The target is a dynein light chain from Tylenchoidea, a group of nematodes; the sequence may cover just one domain.

Target sequence: MPNIDTRDDRKINEAEIFYFSTKMEADLGQICNLACKALQLNKTEWEIAKYLKMTLEEKIPPKWDVIVGKAFGAFITVDARNFMHFKIGRTYFVLHKL

The binder is an antibody Fv, numbered sequentially along each of its chains, VH and VL.

Starting design: VH: EVQLVESGGGLIQPGGSLRLSCSASEFTLSDYFMTWVRQAPGKGLEWVSIINVGGNTSYADSVKGRFSISRDDSRNTLYLQMNSLRAEDTAVYYCARAELGDDDNSISLPIDIWGQGTMVTVSS VL: QSALTQPPSASGSPGQSVTISCTGTRSDTRKSSYVSWYQQHPGKAPKLIISENSKRPSGVPARFSGSKSGNRASLTVSGLQTEDEADYYCSSYDFLEMLVVFGTGTKVTVL

In silico complex, binder last:
Amino acid sequence: MPNIDTRDDRKINEAEIFYFSTKMEADLGQICNLACKALQLNKTEWEIAKYLKMTLEEKIPPKWDVIVGKAFGAFITVDARNFMHFKIGRTYFVLHKL
Amino acid sequence: EVQLVESGGGLIQPGGSLRLSCSASEFTLSDYFMTWVRQAPGKGLEWVSIINVGGNTSYADSVKGRFSISRDDSRNTLYLQMNSLRAEDTAVYYCARAELGDDDNSISLPIDIWGQGTMVTVSS
Amino acid sequence: QSALTQPPSASGSPGQSVTISCTGTRSDTRKSSYVSWYQQHPGKAPKLIISENSKRPSGVPARFSGSKSGNRASLTVSGLQTEDEADYYCSSYDFLEMLVVFGTGTKVTVL
């Protein structure tokens, strides 16, 4: 389900991006910054995911699914136009906008 | 009024220990980043340590392994435990509050509330 | 641990403008956090006067302004007044490492 950015510009701010949908390109900077803030304001991976979901739904509506962790696999059915996979430091993020 | 008040400074011999306290008034300390900044006599500001909202901590290289930042939410108080003190630790120590900036497109950490400082002197 | 470089001093007559630079390493310009500025009078705690490069907190006079271009931030004090004689520090934050960095400080003298 890839709309892979083929440019060598795979890093935005402190985020190393593995995968993003082309439609999300205008929002990449904001999404990465909000993920960075989520890491700074929360202790557990569940709290980080909850914070990021709620903040994204407020700022970039309507709804988001957020998976956060140090090590996980995911095999999910998503709209390829609204999907992003990245890491910040040792923490991995999978985001899907519904 | 929103304020921070440091205490616990004083004169100590090299190798000694002190614990600084910082009491917060009219805000919940655990909702903010809290930091210690020191200033040796006649010198500039030197960052010492920080604790974020999530409870993660960080230290300047000059104090790492010797100093420990912590907070007690029930007392609304920030602490700096200082061990193995050296002459170069002589400074005024400020407790300060910080909060992430509002801009969604960048990260900043302005330090908006500062205490009056407490003096630590490390001398024989 | 890196420092932000500032001139050690700057001076001006009342009514003139003074500009203070704050320069980080070139390698961090694309990842740099916004810069904050602090004013410190002798014997007093520092006071935040500019946040996020250019925002003035409530109660800070309009003659204080800030900007940033590349790895160089600037604080300008226009219409210099006697009470502006103080030390000025810039600061930035590295959020991944949770490191706060202060500038070397600038003493502003009003002639």

The site is a helical surface with adjoining loops, including target Gln30, Lys37, Gln40, Leu41 and Lys59. All structures here are predicted, and the binding outcomes are computed from their interfaces rather than measured. Each variant is made from, and compared with, the best design so far, called the baseline. Binder residues are marked VH or VL; unmarked residues belong to the target.

## Variant 1

What do VH V53E and D104W do? VH Val53 rests against Leu41, while VH Asp104, in CDR-H3, hydrogen-bonds to Gln30 and Asn33 and forms a salt bridge with Lys59.

Prediction: Computed binding goes down sharply, and no reliable pose emerges. Placing a charge beside leucine and replacing an acid with a bulky ring could each contribute.

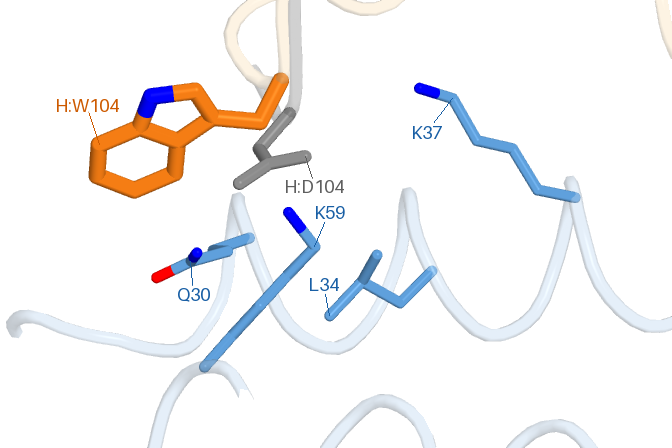
VH D104W, laid onto the earlier pose near Gln30, Lys37 and Lys59, with the old side chain gray, the new one orange and target residues blue. Each close-up shows one of several predicted models, with close polar atoms joined by dashes; the text follows the consensus of the predictions, so the two can differ.

## Variant 2

How do VH L100M and D104P fare? VH Leu100 lies against Lys37 and Leu41, and VH Asp104 pairs with Lys59.

Prediction: Predicted binding is essentially unchanged. Methionine keeps leucine's contacts, while proline meets Thr55 and Lys59 and bonds to Lys37 through its backbone. The pose shifts, and new bonds from VH Ser30 and Asp31 to Lys43 may offset the lost salt bridge.

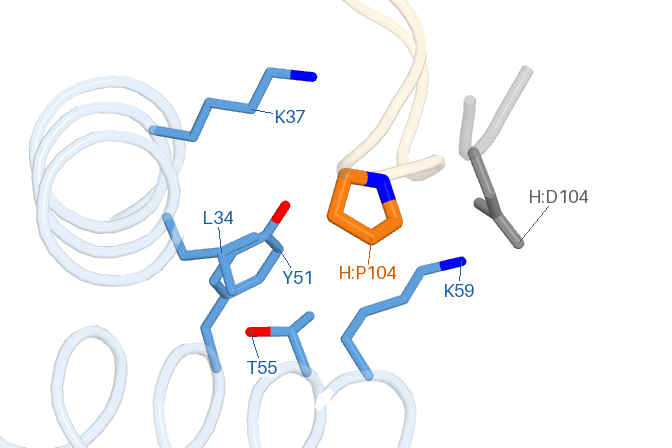
VH D104P near Lys37, Thr55 and Lys59, with the old binder laid onto the new pose.

## Variant 3

VH Gly101 hydrogen-bonds to Lys37 through its backbone. What follows from VH G101D?

Prediction: The computed effect is neutral. Aspartate keeps that bond and adds a salt bridge to Lys37 as the pose moves. The contacts do not explain why this brings no gain.

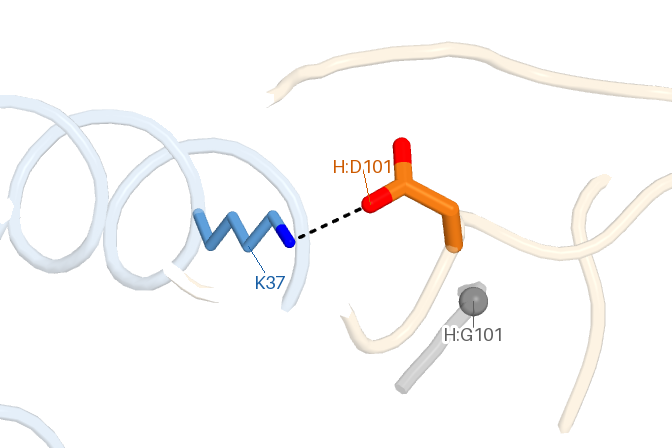
VH G101D beside Lys37.

## Variant 4

What about VH D104M with N105G? VH Asp104 engages Gln30, Asn33 and Lys59, whereas VH Asn105 only grazes Gln30 and Asn33.

Prediction: The predicted effect is negative, and the pose is uncertain. The acid may be lost without compensation this time, or glycine may loosen the loop.

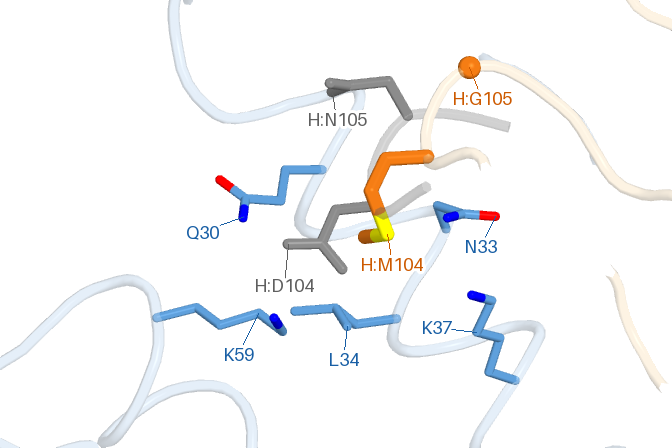
VH D104M and N105G near Gln30, Asn33 and Lys59.

## Variant 5

How do VH D104E, VH S106Y and VL Y93T combine? VH Asp104 pairs with Lys59, VH Ser106 brushes Asn33 and Lys37, and VL Tyr93 hydrogen-bonds to Gln40.

Prediction: The set is computed to be unfavorable, with no dependable pose. Glutamate preserves the charge, so crowding by the new tyrosine or loss of the Gln40 bond seems more likely responsible.

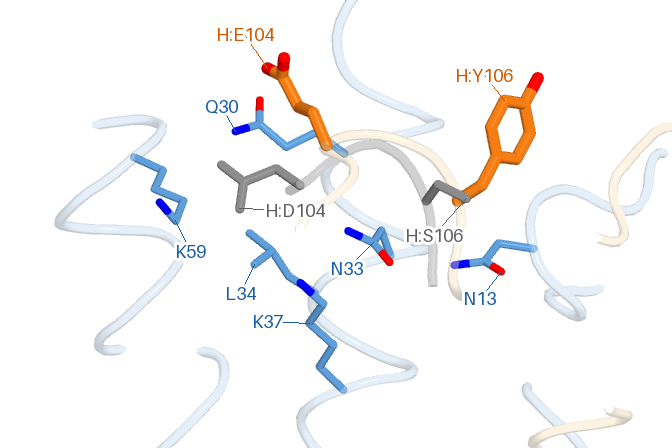
VH D104E and S106Y near Asn33, Lys37 and Lys59.

## Variant 6

VH Phe33, in CDR-H1, sits against Gln40. What does VH F33Y do?

Prediction: This mutation alone is expected to reduce affinity greatly. No trustworthy pose is found, but the only addition is a hydroxyl, which suggests there is no room or bonding partner for it at the ring's tip.

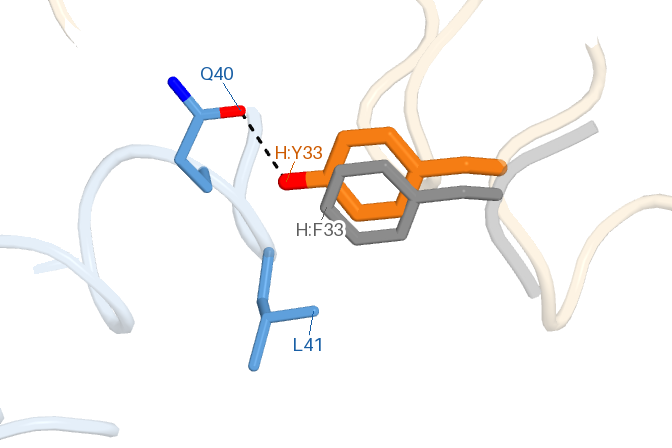
VH F33Y beside Gln40 and Leu41.

## Variant 7

What happens with VH D103S and VL F95Y? VH Asp103 bonds to Lys37 through its backbone. VL Phe95 touches Glu14, Cys36 and Gln40, with a backbone bond to the last.

Prediction: Predicted binding is reduced, and the binder's placement is unclear. Serine could retain a backbone bond, so the added hydroxyl on the packed ring is a plausible, unproven cause.

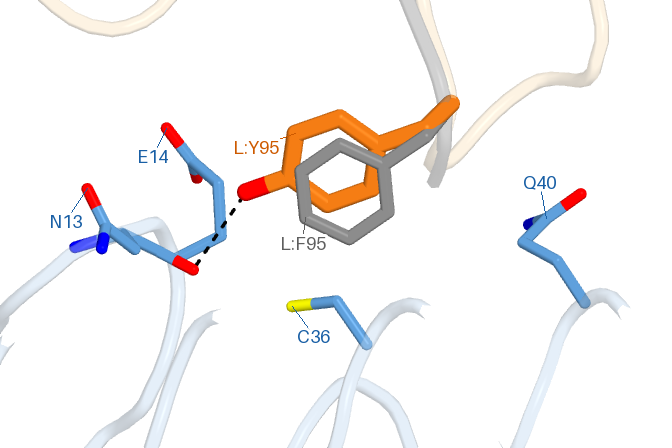
VL F95Y near Glu14, Cys36 and Gln40.

## Variant 8

VH Asn52 hydrogen-bonds to the backbone of Gln40, and VH Asp103 holds Lys37 by a backbone bond. How do VH N52H and D103E fare?

Prediction: Computed binding goes down, leaving no credible pose. Histidine may be too bulky beside Gln40, though the mutations are not tested separately.

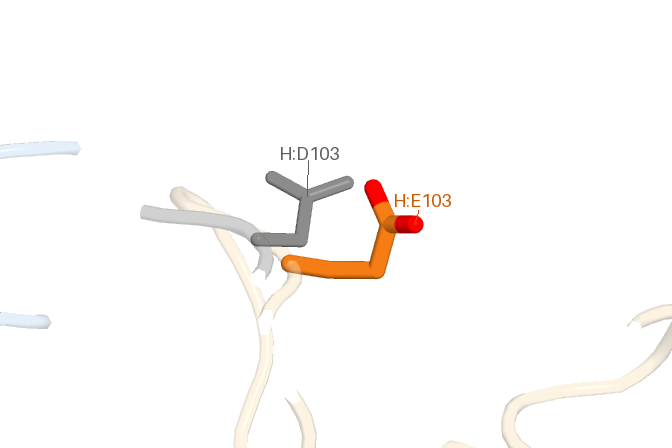
VH D103E, with no target residue close enough to draw.

## Variant 9

VH Leu100 makes nonpolar contact with Lys37 and Leu41. What comes of VH L100D?

Prediction: The predicted effect is strongly positive, and this variant becomes the baseline. Aspartate forms a salt bridge with Lys37 and still touches Leu41. The pose shifts: VH Ser30 and Asp31 reach Lys43 and VH Phe33 meets Leu41, while hydrogen bonds from VH Asn52, Gly101 and Asp104 disappear.

Variant 2 makes the same new Lys43 contacts without benefit, so the salt bridge probably matters. Placement seems important too, since an acid at VH 101 reaches the same lysine for no gain.

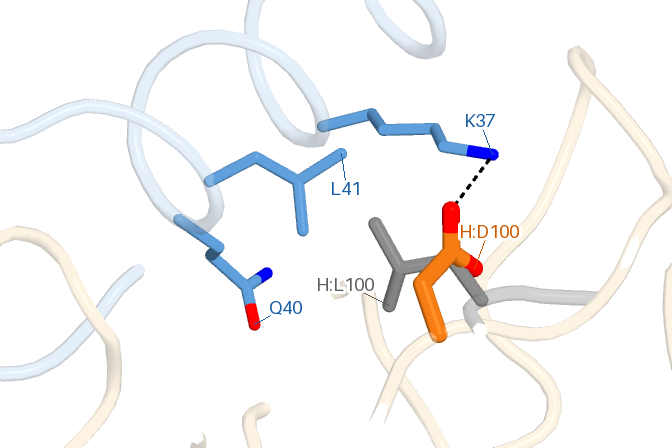
VH L100D among Lys37, Gln40 and Leu41.

## Variant 10

What do VH N105D and VL E97Q do? VH Asn105 now hydrogen-bonds to Gln30, and VL Glu97 skims Ile12 and Asn13.

Prediction: The pair is expected to enhance affinity and is carried forward. VH Asp105 takes over the Lys59 salt bridge from VH Asp104, whose backbone now bonds to Lys37. VL Gln97 settles against Asn13. A better-placed acid could explain the gain, as could removing a negative charge near Glu14.

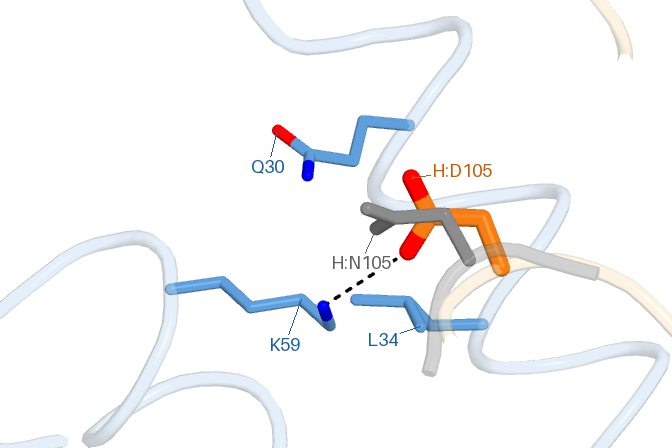
VH N105D near Gln30 and Lys59.

## Variant 11

How do VH E99Q, D103V and P110F fare? VH Asp103 has its backbone bond to Lys37; VH Glu99 and Pro110 make no lasting target contact.

Prediction: Computed binding goes up, and all three mutations join the baseline. Valine keeps the backbone bond, and the other two stay off the target. In a shifted pose, VH Asp104 trades its Lys37 bond for a renewed Lys59 salt bridge, and VH Asp105 packs against Lys59. The effect may be indirect, through the shape of CDR-H3.

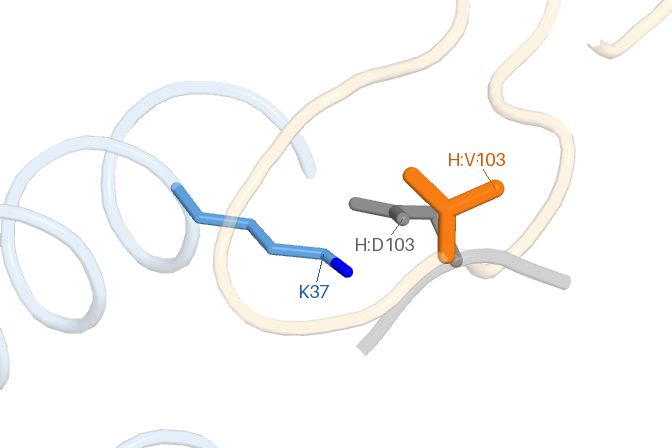
VH D103V beside Lys37.

## Variant 12

What follows from VH S30N, V53A and D105N? VH Ser30 hydrogen-bonds to Lys43. VH Val53 touches Leu41, Asn42 and Lys43 and bonds backbone to backbone with Gln40. VH Asp105 engages Gln30 and Lys59.

Prediction: The combination is computed to be unfavorable. VH Asn30 hardly reaches Lys43, alanine loses Asn42 and Lys43, and VH Asn105 keeps the Gln30 bond but loses the salt bridge. Any of these losses could matter.

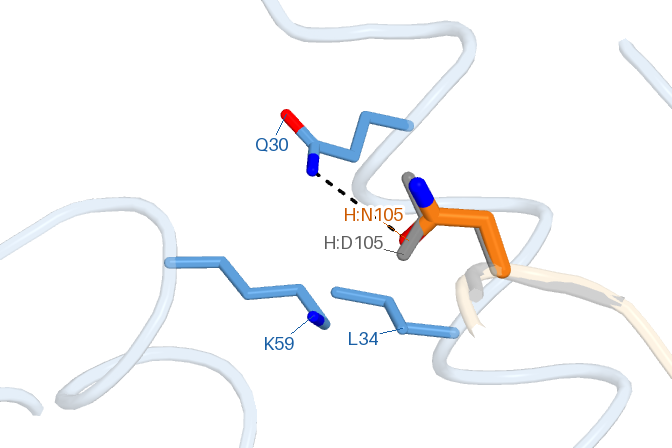
VH D105N near Gln30 and Lys59.

## Variant 13

VH Asp31 forms a salt bridge with Lys43, and VL Leu96 lies against Asn13 and Cys36. What do VH D31S and VL L96D do?

Prediction: Predicted binding is reduced. The pose moves, with serine scarcely meeting Lys43 and aspartate just grazing Asn13 and Asn33. The lost ion pair and lost nonpolar packing are both likely costs.

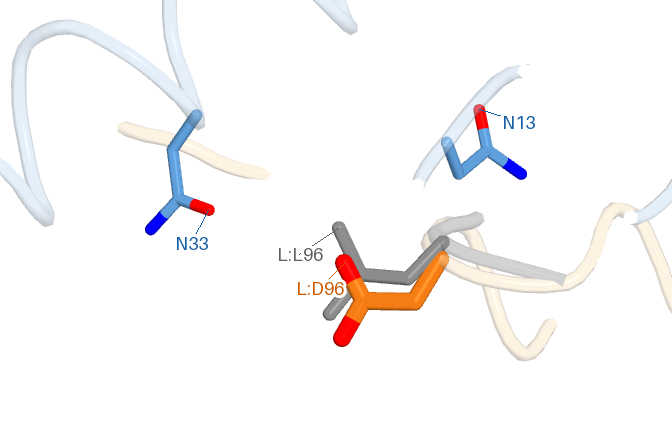
VL L96D near Asn13 and Asn33, with the old binder laid onto the new pose.

## Variant 14

What about VH S106R, VH I107P and VL Y93D? VH Ser106 bonds to Lys37 through its backbone, VH Ile107 lies against Lys37 and Gln40, and VL Tyr93 hydrogen-bonds to Gln40.

Prediction: The predicted effect is strongly negative. Arginine only brushes Asn33 and Lys37, proline moves to Asn33 and Cys36, and aspartate has no stable contact. The shifted pose gains some bonds but loses the backbone bonds of VH Val53 and Val103. Charge repulsion, a constrained loop and a weaker hold on Gln40 may all contribute.

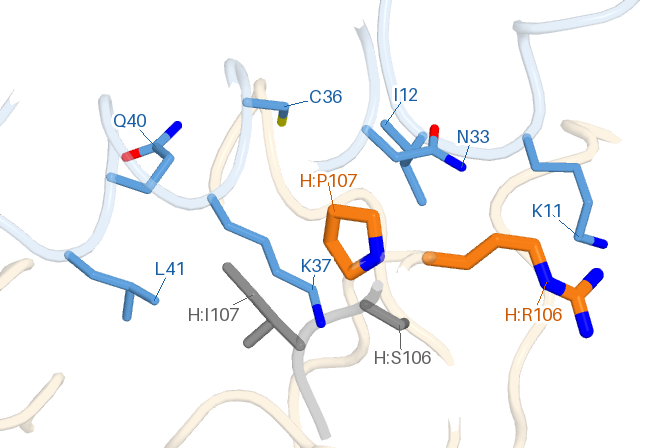
VH I107P and S106R near Asn33, Cys36, Lys37 and Gln40.

## Variant 15

VH Ser30 and Asp31 both bond to Lys43, and VL Gln97 now hydrogen-bonds to Glu14. How do VH S30Q, VH D31W and VL Q97K fare?

Prediction: They are expected to reduce affinity. Glutamine keeps its hydrogen bond, but tryptophan merely packs against Lys43, which now pairs with VH Asp73 close to the like-charged VH Arg71. VL Lys97 makes little contact with Glu14, so opposite charges alone seem insufficient.

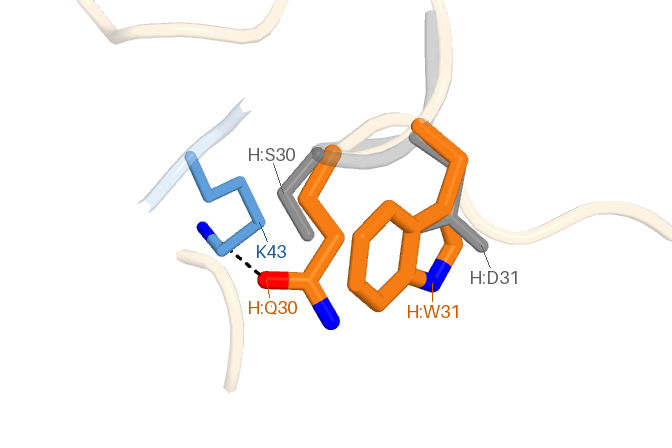
VH S30Q and D31W beside Lys43.

## Variant 16

What happens when VH D100L, D105N and F110P restore three starting residues? VH Asp100 pairs with Lys37 and VH Asp105 with Lys59, while VH Phe110 has no regular contact.

Prediction: Computed binding goes down steeply. In the altered pose, leucine only skims Leu41, and neither asparagine nor proline holds the target. Losing the salt bridges is the likeliest reason, consistent with variants 9 and 10.

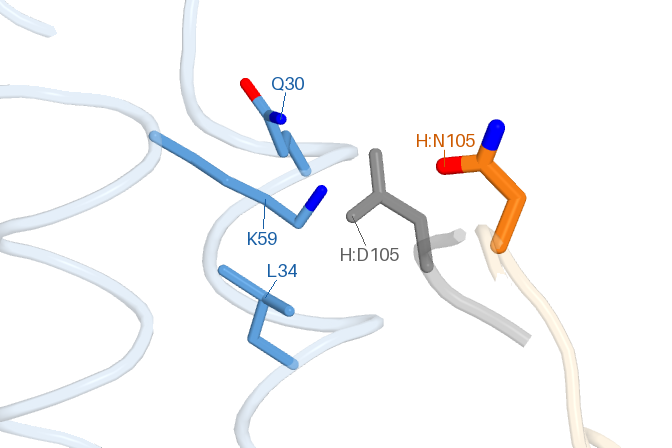
VH D105N near Gln30 and Lys59.

## Variant 17

What do VH V103Q, VH D104E and VL Q97H do? VH Val103 has a backbone bond to Lys37, VH Asp104 pairs with Lys59, and VL Gln97 bonds to Glu14.

Prediction: Predicted binding is about the same, so the baseline stays. All these interactions survive. Glutamate adds a backbone bond to Lys37 and histidine packs against Glu14, but glutamate also nears the like-charged Glu58, and VH Asp105 stops packing against Lys59. Gains and losses may cancel.

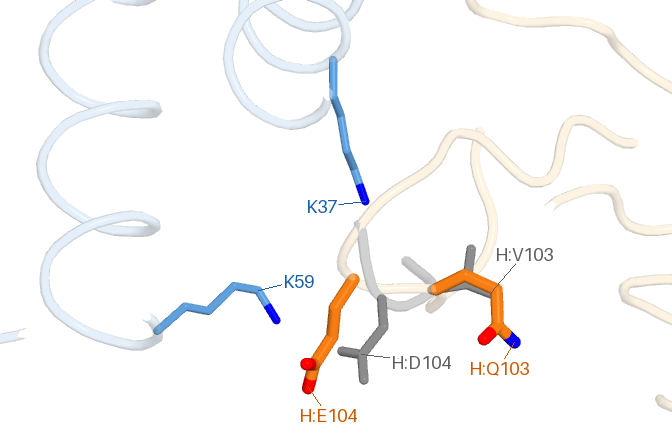
VH D104E and V103Q near Lys37 and Lys59.

## What the target wants

The best design is variant 11, carrying VH E99Q, L100D, D103V, N105D and P110F with VL E97Q. Its modelled interface is confident, and its predicted binding is greatly improved over the start.

Final design: VH: EVQLVESGGGLIQPGGSLRLSCSASEFTLSDYFMTWVRQAPGKGLEWVSIINVGGNTSYADSVKGRFSISRDDSRNTLYLQMNSLRAEDTAVYYCARAQDGDVDDSISLFIDIWGQGTMVTVSS VL: QSALTQPPSASGSPGQSVTISCTGTRSDTRKSSYVSWYQQHPGKAPKLIISENSKRPSGVPARFSGSKSGNRASLTVSGLQTEDEADYYCSSYDFLQMLVVFGTGTKVTVL

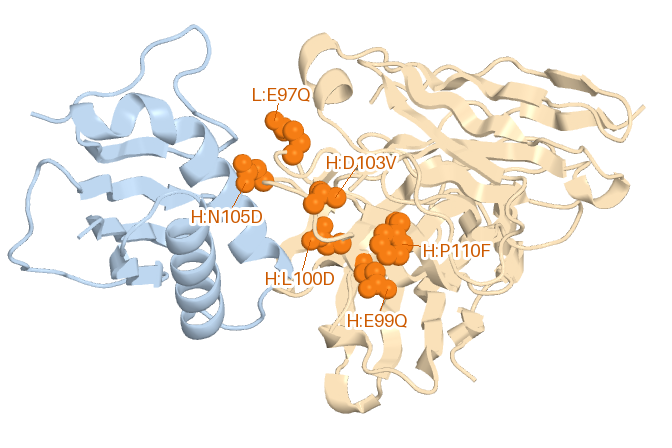
The whole final complex, with the target pale blue, the binder pale orange and side chains that differ from the start as orange spheres.

The predictions favor well-placed acids facing the target's lysines. The clearest case is VH Asp100 at Lys37. Combined mutations also support VH Asp105 at Lys59 and VH Asp31 at Lys43. VH 104 can take aspartate or glutamate, while VH 103 works through its backbone and tolerates different side chains.

Around Gln40 and Leu41, the predictions favor keeping nonpolar VH Phe33, Val53 and Ile107, along with VH Asn52 and the hydrogen bond from VL Tyr93. VL Phe95 and Leu96 cover Cys36, and glutamine or histidine at VL 97 suits Glu14.

The clearest change to avoid is tyrosine at VH 33. With less certainty, because the mutations come in groups, the predictions also disfavor removing the acids at VH 31, 100 and 105, putting bulky residues at VH 106, shortening VL Tyr93, and placing acids at the packing positions VH 53 and VL 96.